Designing a nanobody against a bacterial putative pre-16S rRNA nuclease

The starting design was a 114-residue nanobody (VHH) that sat against a patch of loops and helices on its target, a putative pre-16S rRNA nuclease from bacteria. Every structure and every effect on binding described here was computed, and none was measured.

Target sequence: MLQLRVFGVDLGKKRIGAAVMDLEIGLPRPLPAINALGSLAKDAAQVAHLARIEQASAVVLGLPLMEGEETRMSSVVRRFGAEVEALGFPVRYVDESLTSAAAESAMFAAGLKSSERKKRLDSESACQILLRFKESHGE

Starting nanobody: QVQLVESGGGLVQAGGSLRLSCAASGSTIGGYLVGWYRQAPGKQRELVAAIDHLGRTGYADSVKGRFTLSRDNAKNTVYLQMNSLKPEDTAVYYCNVLSPDSYWGQGTQVTVSS

Modelled complex:
């Protein structure tokens, strides 16, 4: 039986934020952040491997937009997405404007101290990307 | 690491209600995404409800509208209110945080008779 589970990614230069969401539940679960290997192809292989372990059917990438416009980093994310698609995962994109701020705000409101917020920011940003994906694709 | 203990299970007739508790020790539970899972005999453990650090909730379709999560930060506890219980809800219920080093507790048995 197909059960829709999506793997969320916040692509960064040194760290890659990761989360998984069962669409039936509609809440993301953060995963340990992944260390970037300095190559989009190698990083896509890491993401595809984990997405396969989590039995995700698609990968959701955050697009870093500035006032609704794509940036140079958006081009990097799209090239990364192409690498992930080549490894067998459909890719969806969501606007990640302010997702790091939303992640920081959410962790602050939950009482996490500054040092803990820094540690979790990448994967909490991936959670925000998945929440945004849910909002744009249904109630 | 936060340690979680489940309680509140029991035997109830179909259509009845139970409230499960997930009590935390060592750390505040409010900083965590907490899931309620259930496992019936011979089946895989499944996530049925979750509450995050913002109080956002999510439910599996099989329990949506019947189960409600809430959090009481003063008591460091997450509650699962289960209404309109059905025999297919019979399982051992576990709560757990979504973190790398969490451990499964003993759970609490819920048995719904017809």
């Amino acid at each position: 039986m197909l059960q829709l589970r999506v793997f969320g990614v916040d692509l960064g230069k040194k760290r890659i934020g990761a989360a998984v969401m069962d669409l039936e539940i509609g809440l993301p679960r953060p995963l340990p952040a992944i260390n970037a290997l300095g190559s989009l192809a190698k990083d896509a292989a890491q993401v595809a491997h984990l997405a396969r372990i989590e039995q995700a059917s698609a990968v959701v990438l955050g697009l870093p937009l500035m006032e609704g416009e794509e940036t140079r980093m958006s081009s990097v994310v799209r090239r990364f997405g192409a690498e992930v698609e080549a490894l067998g995962f459909p890719v969806r994109y969501v606007d990640e404007s302010l997702t790091s701020a939303a992640a920081e705000s959410a962790m602050f409101a939950a009482g996490l101290k500054s040092s803990e917020r820094k540690k979790r920011l990448d994967s909490e940003s991936a959670c925000q990307i998945l929440l945004r994906f849910k909002e744009s694709h249904g109630e | 690491q936060v340690q979680l203990v489940e309680s509140g299970g029991g035997l109830v007739q179909a259509g009845g209600s139970l409230r499960l508790s997930c009590a935390a020790s060592g750390s505040t539970i409010g900083g965590y995404l907490v899931g309620w899972y259930r496992q019936a005999p011979g089946k895989q453990r499944e996530l049925v409800a979750a509450i995050d650090h913002l109080g956002r909730t999510g439910y599996a379709d099989s329990v949506k509208g019947r189960f409600t999560l809430s959090r009481d930060n003063a008591k460091n506890t997450v509650y699962l209110q289960m209404n309109s219980l059905k025999p297919e809800d019979t399982a051992v219920y576990y709560c757990n945080v979504l973190s790398p080093d969490s451990y499964w507790g003993q759970g609490t048995q819920v048995t719904v008779s017809s």

Residues are numbered sequentially along each chain, without an antibody numbering scheme. All three of the nanobody's binding loops (CDRs) reached the target. Leu33 in CDR1 and Leu98 in CDR3 lay against target Arg29. In CDR2, His53 rested on target Ala106 and Ala110 and hydrogen-bonded to Glu124, while its neighbour Leu54 also met target Ala106. From the framework, Leu47 covered target Ile25, and Asp61 made a backbone hydrogen bond with target Glu24, bringing two negative charges close together. This design was the first running best, and each trial mutated whichever design held that place.

Trial 1. A50P/L54R/L98I was predicted to destabilize the complex. Ala50 in CDR2 had grazed target Ile25 and Leu27, while the two leucines had lain on target Ala106 and Arg29. The variant could not be placed reliably, so its contacts were unknown. Proline may have strained the backbone, or arginine may have suited a nonpolar spot poorly.

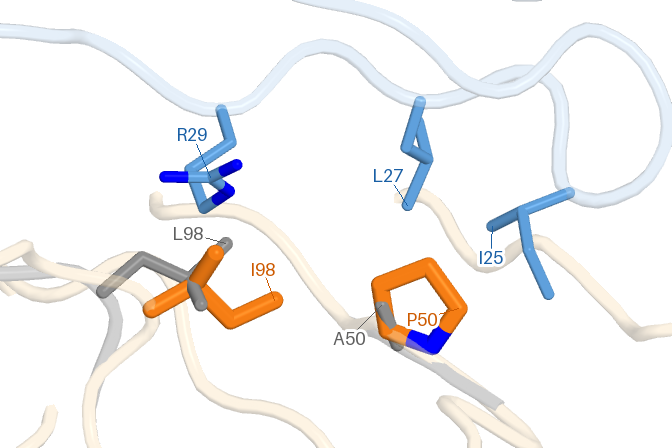
L98I and A50P are laid onto the earlier pose near target Ile25, Leu27 and Arg29, with old side chains gray, new ones orange and target residues blue. Dashes in these pictures mark polar contacts in a single prediction; the description keeps to bonds found in a majority of the models.

Trial 2. With H53N/L54T/Y59R, computed binding went down. These CDR2 mutations put smaller polar residues where the binder had covered target Ala106 and Ala110, and a positive charge where Tyr59 had skimmed target Glu24 and Ile25. No dependable pose emerged to show whether the arginine found the glutamate.

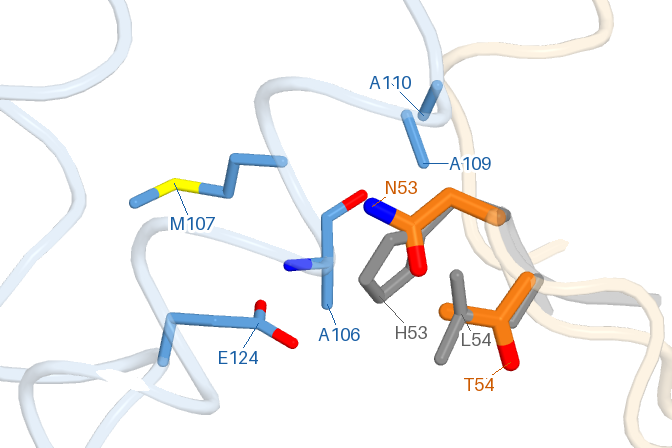
H53N and L54T are overlaid on the earlier pose beside target Ala106, Ala110 and Glu124.

Trial 3. G30S/L54N was inferior by the score. Gly30 in CDR1 had only just reached target Ala110, and Leu54 had rested on target Ala106. An amide is a poor partner for alanine's methyl group, but the variant's placement was uncertain and the loss of glycine could also have mattered.

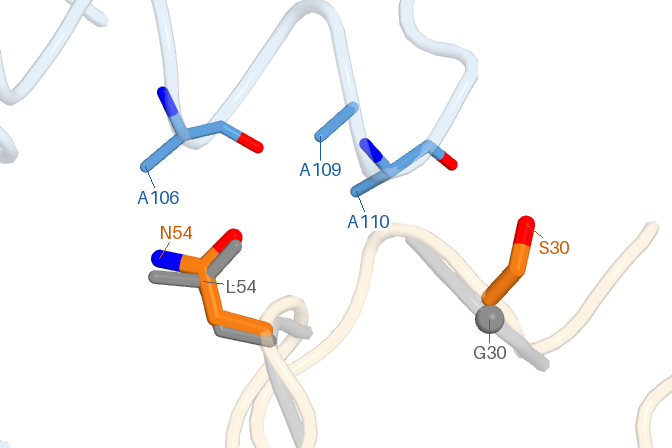
L54N and G30S appear on the earlier pose with target Ala106, Ala109 and Ala110.

Trial 4. A50I was predicted to be deleterious. Binder Ala50 had made only faint contact with target Ile25 and Leu27, and a larger hydrophobic residue can sometimes fill such a gap. Here the nanobody lost its defined pose, suggesting that there was less room than the light contact implied.

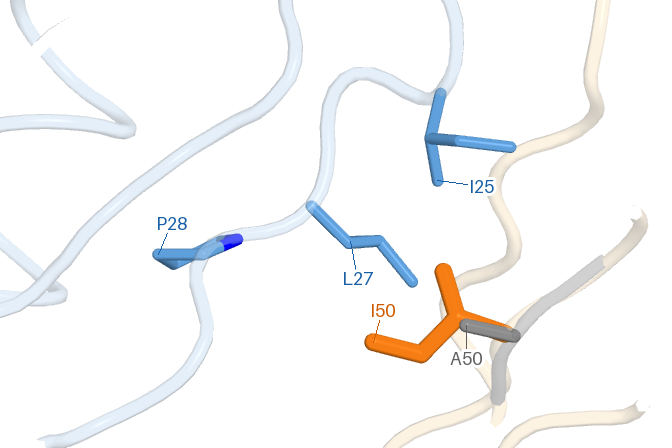
A50I is laid onto the earlier pose next to target Ile25, Leu27 and Pro28.

Trial 5. L33Y/R56E/G58A lowered computed binding. A bulky ring replaced the leucine on target Arg29, and the charge was reversed at CDR2 position 56, which had brushed target Leu27, Gln128 and Leu131. Binder position 58 gained a methyl group near target Ile25 and Leu27. No trustworthy pose resulted, and the three effects could not be separated.

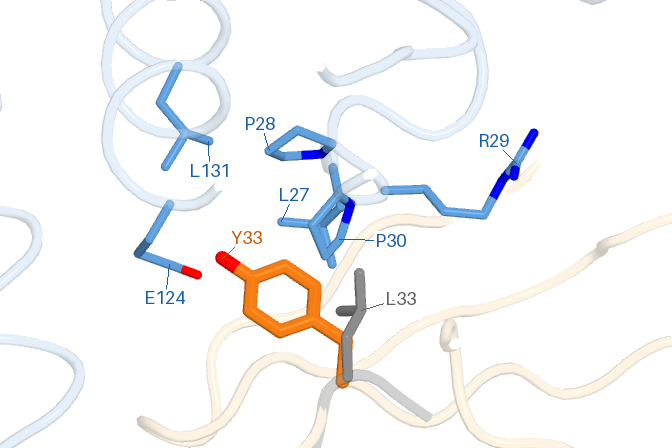
L33Y is shown on the earlier pose among target Leu27, Pro28, Arg29 and Pro30.

Trial 6. L33A/R56W/T57A was predicted to be damaging. This time the side chain facing target Arg29 was cut short, while two CDR2 residues bordering target Leu27 became more hydrophobic. The variant had no well-defined placement, so nothing indicated that tryptophan could use the nearby target leucines.

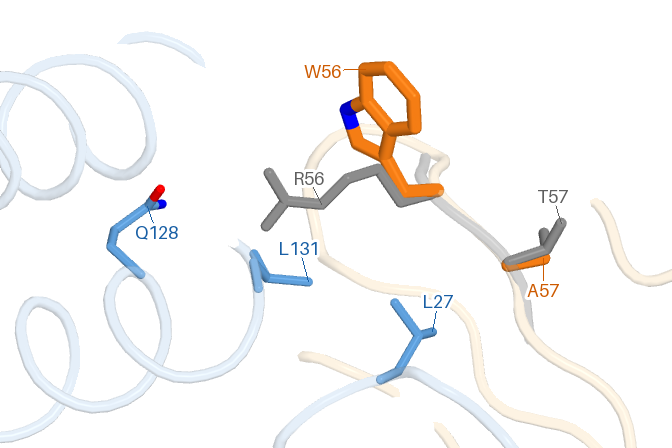
R56W and T57A are overlaid on the earlier pose near target Leu27, Gln128 and Leu131.

Trial 7. A50V was inferior to the running best by the score. Valine added less bulk beside target Ile25 and Leu27 than isoleucine had, yet the pose again became uncertain. Both residues branch close to the backbone and may have crowded either the interface or the nanobody's own neighbouring residues.

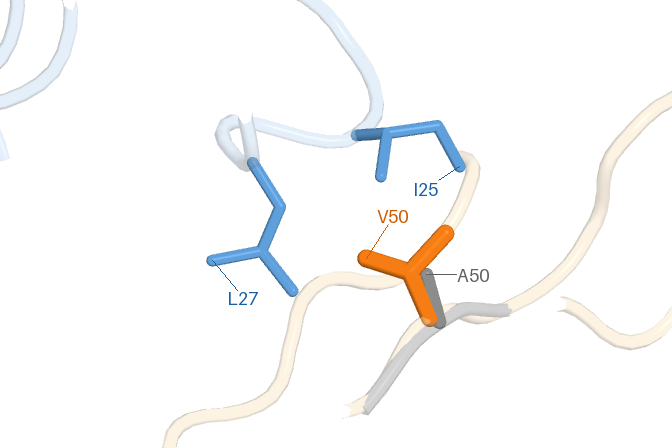
A50V appears on the earlier pose beside target Ile25 and Leu27.

Trial 8. L33S/R56M/T57S was predicted to destabilize the complex. Serine removed most of the hydrocarbon that binder Leu33 had offered target Arg29. Near target Leu27, methionine kept much of arginine's length without its charge, and binder position 57 lost a methyl group. No reliable pose showed which loss mattered.

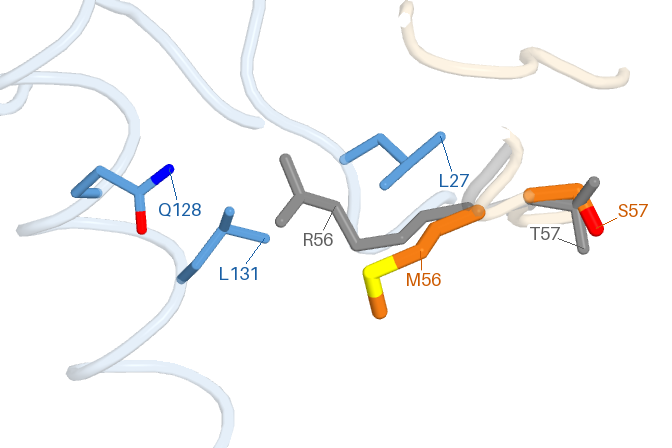
R56M and T57S are laid onto the earlier pose with target Leu27, Gln128 and Leu131.

Trial 9. Computed binding fell with R56V, and the starting design remained the running best. Replacing binder Arg56 was enough by itself to unsettle the pose, so its loss may have contributed in trials 5, 6 and 8. Its marginal contacts with target Leu27, Gln128 and Leu131 did not explain this, although its combination of reach and positive charge may have been useful.

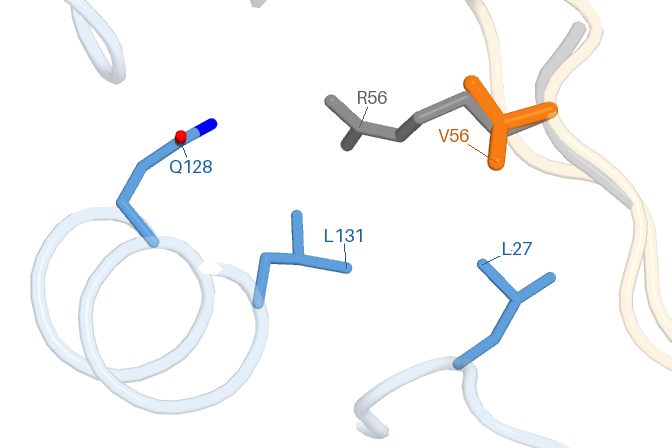
R56V is shown on the earlier pose near target Leu27, Gln128 and Leu131.

Trial 10. G30N/G31Y/Y59F was predicted to be beneficial and became the running best. Both CDR1 glycines had lightly touched target Ala110, with Gly31 also near target Leu112 and Arg120. Afterwards Asn30 had no lasting contact, Tyr31 grazed target Arg120, and Phe59 skimmed target Glu24 and Ile25 as the tyrosine had. Binder Asp52 also settled against target Leu27. Replacing two flexible glycines may have steadied CDR1, but no single mutation could take the credit.

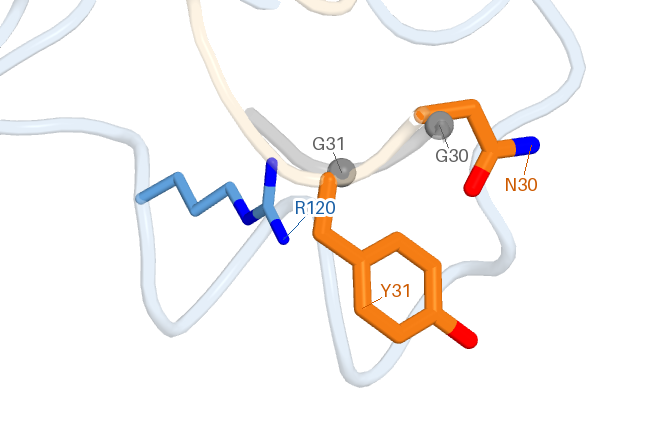
G31Y and G30N are shown with target Arg120, the old binder laid onto the new pose.

Trial 11. With H53S/L98S, computed binding rose sharply, and both mutations were carried forward. In the running best, His53 had lain on target Pro30 and hydrogen-bonded to Glu124, and Leu98 had leaned on target Arg29. The serines made only light contact, Ser53 with target Ala110 and Ser98 with target Arg29 and Pro30, and binder Asp52 left target Leu27. The gains came at target Arg120, where binder Tyr32 added packing and a hydrogen bond and binder Ser99 added a backbone hydrogen bond. One or both smaller side chains may have let CDR1 and CDR3 settle around that arginine.

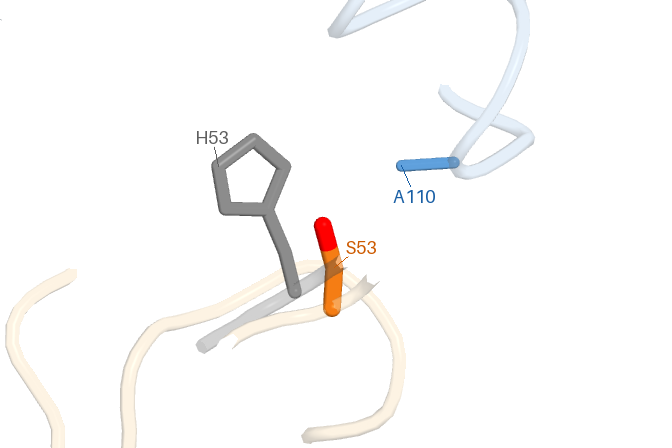
H53S is shown near target Ala110, the old binder laid onto the new pose.

Trial 12. T28N was predicted to stabilize the complex and joined the running best. Neither threonine nor asparagine at this CDR1 position held a steady contact with the target, so the effect was probably indirect, perhaps through loop shape. Binder Tyr31 left target Ala110 and gained a backbone hydrogen bond with Arg120, while binder Tyr32 lost its packing and hydrogen bond there. Binder Leu33 came to rest on target Arg29 again.

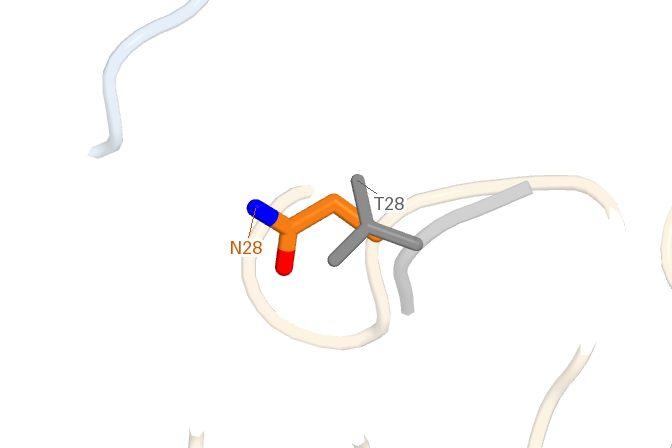
T28N is shown with no target residue close enough to be drawn.

Trial 13. S99W was predicted to be strongly deleterious. Ser99 in CDR3 had made a backbone hydrogen bond with target Arg120. Tryptophan instead spread over target Pro30, Leu31, Pro32, Arg120 and Ser123 and hydrogen-bonded to the Leu31 backbone. Elsewhere, however, the hydrogen bonds from binder Tyr37 to target Arg29 and from binder Leu47 to target Gln3 disappeared, as did the packing of binder Ser98 against target Pro30. The large ring apparently made its contacts at the expense of the wider fit.

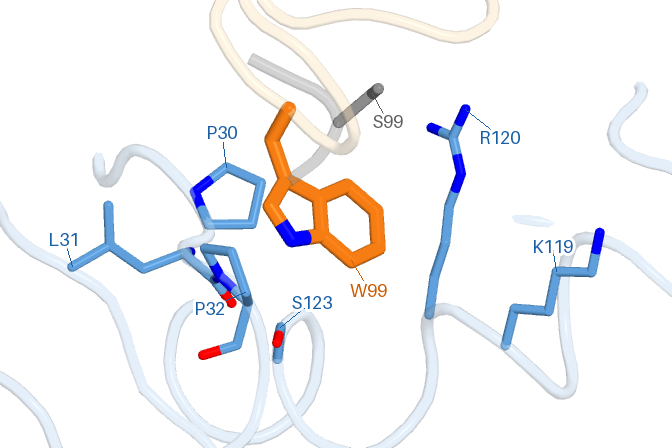
S99W is shown among target Pro30, Leu31, Pro32, Arg120 and Ser123.

Trial 14. A50E/T57I/S99Q was far inferior by the score. It put a charge beside hydrophobic target Ile25 and Leu27, enlarged another residue bordering Leu27, and lengthened the serine that had bonded to target Arg120. The variant could not be positioned with confidence. Burying glutamate is costly and was a plausible cause, though the other mutations may have shared the blame.

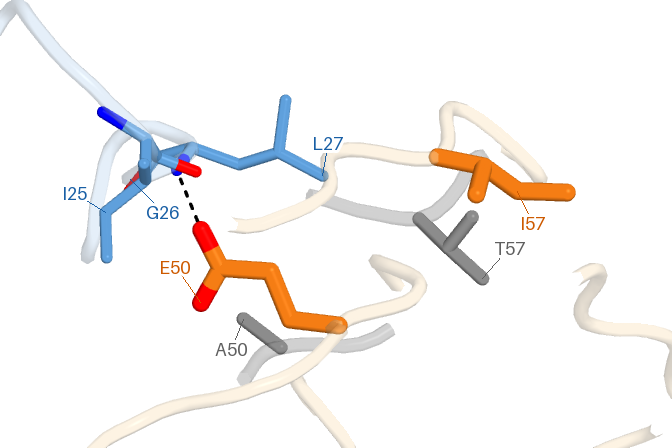
A50E and T57I are shown with target Ile25, Gly26 and Leu27.

Trial 15. L54F/G58Y sent computed binding steeply down. Binder Leu54 had by now been resting on target Ala109, and Gly58 lay at the edge of target Ile25 and Leu27. With two new aromatic rings in CDR2, no clear pose remained, possibly because one or both lacked room.

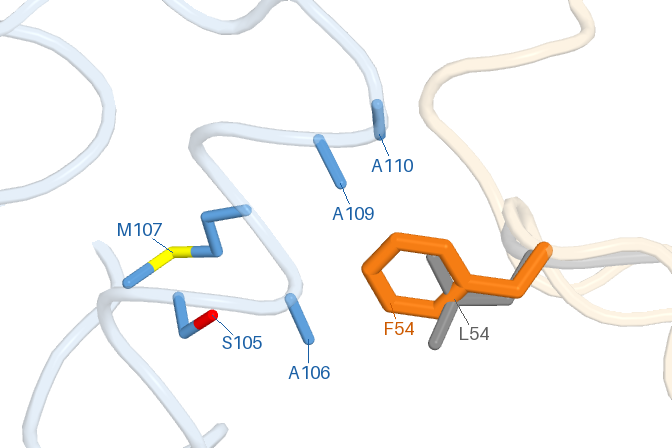
L54F is overlaid on the earlier pose near target Ala106, Ala109 and Ala110.

Trial 16. S99D was predicted to be severely damaging. In place of serine's backbone hydrogen bond, aspartate formed a salt bridge with target Arg120, but it also sat close to the negative charge of target Glu116. Repulsion and the cost of stripping water from a carboxylate may have outweighed the pairing. Taken with the tryptophan and glutamine variants, this suggested that position 99 suited a small, uncharged residue.

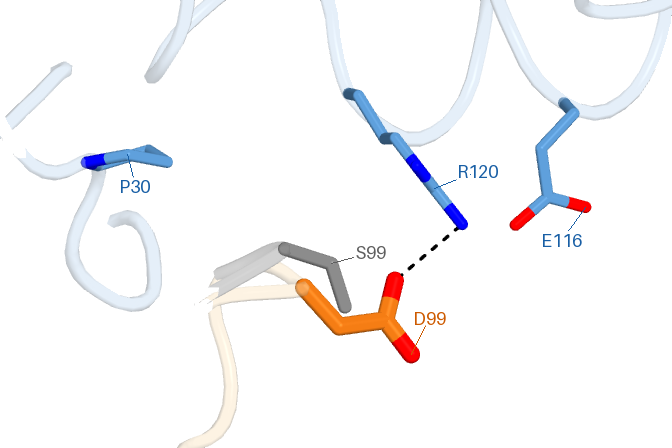
S99D is shown with target Pro30, Glu116 and Arg120.

Trial 17. S53H/F59Y/P100S was predicted to destabilize the complex greatly. Pro100 in CDR3 had nestled against target Pro30, Leu31, Pro32 and Ser123, whereas neither Ser100 nor the restored Tyr59 kept a steady contact. His53 recovered its contacts with target Pro30 and Glu124. The nanobody shifted, bringing Leu54 onto target Met107 and Ala110, but Tyr31 lost its hold on target Leu112 and Arg120, and Tyr37 its bond to target Arg29. Losing the proline's nonpolar ring may have freed the binder to slide.

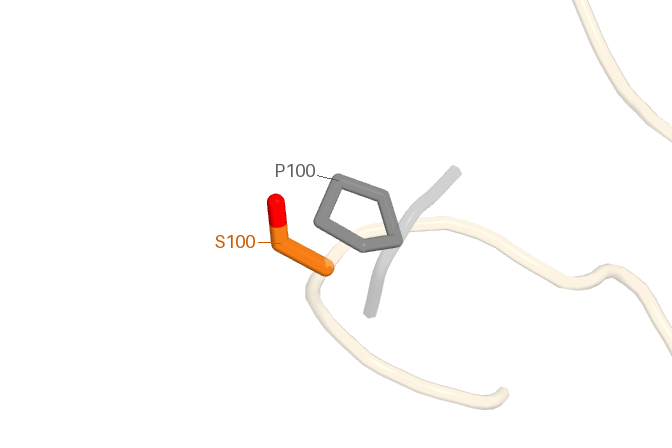
P100S is shown with the old binder laid onto the new pose and no target residue near enough to draw.

Trial 18. G58A/F59Y/P100S was inferior by the score and was not kept. Ala58 pressed against target Leu27, which glycine had only grazed, while Tyr59 and Ser100 again had no stable partners. As the pose moved, binder Leu33 met target Ile25, Leu54 met target Ala110, and Arg56 formed a salt bridge with target Glu124. The same Tyr31 and Tyr37 contacts vanished as in trial 17. Proline's broad contact made P100S the likelier cause, although F59Y accompanied it both times.

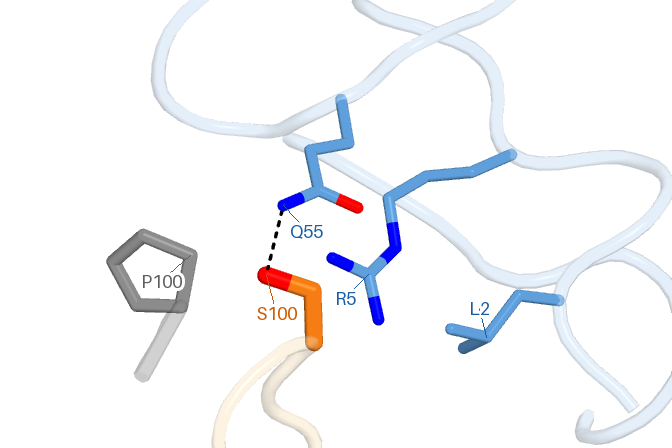
P100S is shown with target Leu2, Arg5 and Gln55, the old binder laid onto the new pose.

The best design overall came from trial 12 and carried T28N/G30N/G31Y/H53S/Y59F/L98S. Its computed binding was far better than that of the starting design, and its interface was predicted with confidence.

Final nanobody: QVQLVESGGGLVQAGGSLRLSCAASGSNINYYLVGWYRQAPGKQRELVAAIDSLGRTGFADSVKGRFTLSRDNAKNTVYLQMNSLKPEDTAVYYCNVSSPDSYWGQGTQVTVSS

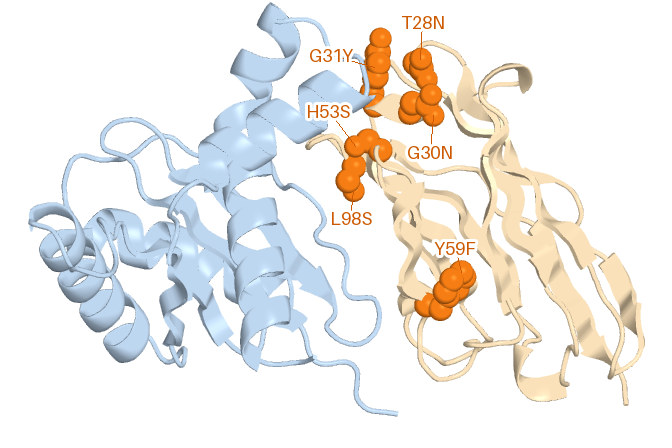
The whole final complex is shown with the target pale blue, the binder pale orange and the side chains that differ from the start as orange spheres.

The predictions favored a binder that held both the target stretch from Ile25 to Pro32 and target Arg120. Along the stretch, hydrophobic Leu47 covered target Ile25, Leu33 lay on target Leu27 and Arg29, Tyr37 hydrogen-bonded to target Arg29, and Pro100 fitted against target Pro30 to Pro32. Binder Tyr31 and Ser99 held Arg120 through backbone hydrogen bonds, with Tyr31 also lying on target Leu112 and Leu54 on target Ala109.

Single mutations gave the clearest preferences in the binder: asparagine over threonine at 28, a small alanine at 50, arginine over valine at 56, and a small, neutral serine at 99. Grouped mutations gave less direct support for serines at 53 and 98, the trio of Asn30, Tyr31 and Phe59, and keeping Leu33, Leu54, Gly58 and Pro100. The predictions disfavored branched residues at 50, bulk or negative charge at 99, and paired aromatics at 54 and 58. They also argued against accepting new local contacts, even a salt bridge, when the price was a nearby like charge or the loss of hydrogen bonds elsewhere in the interface.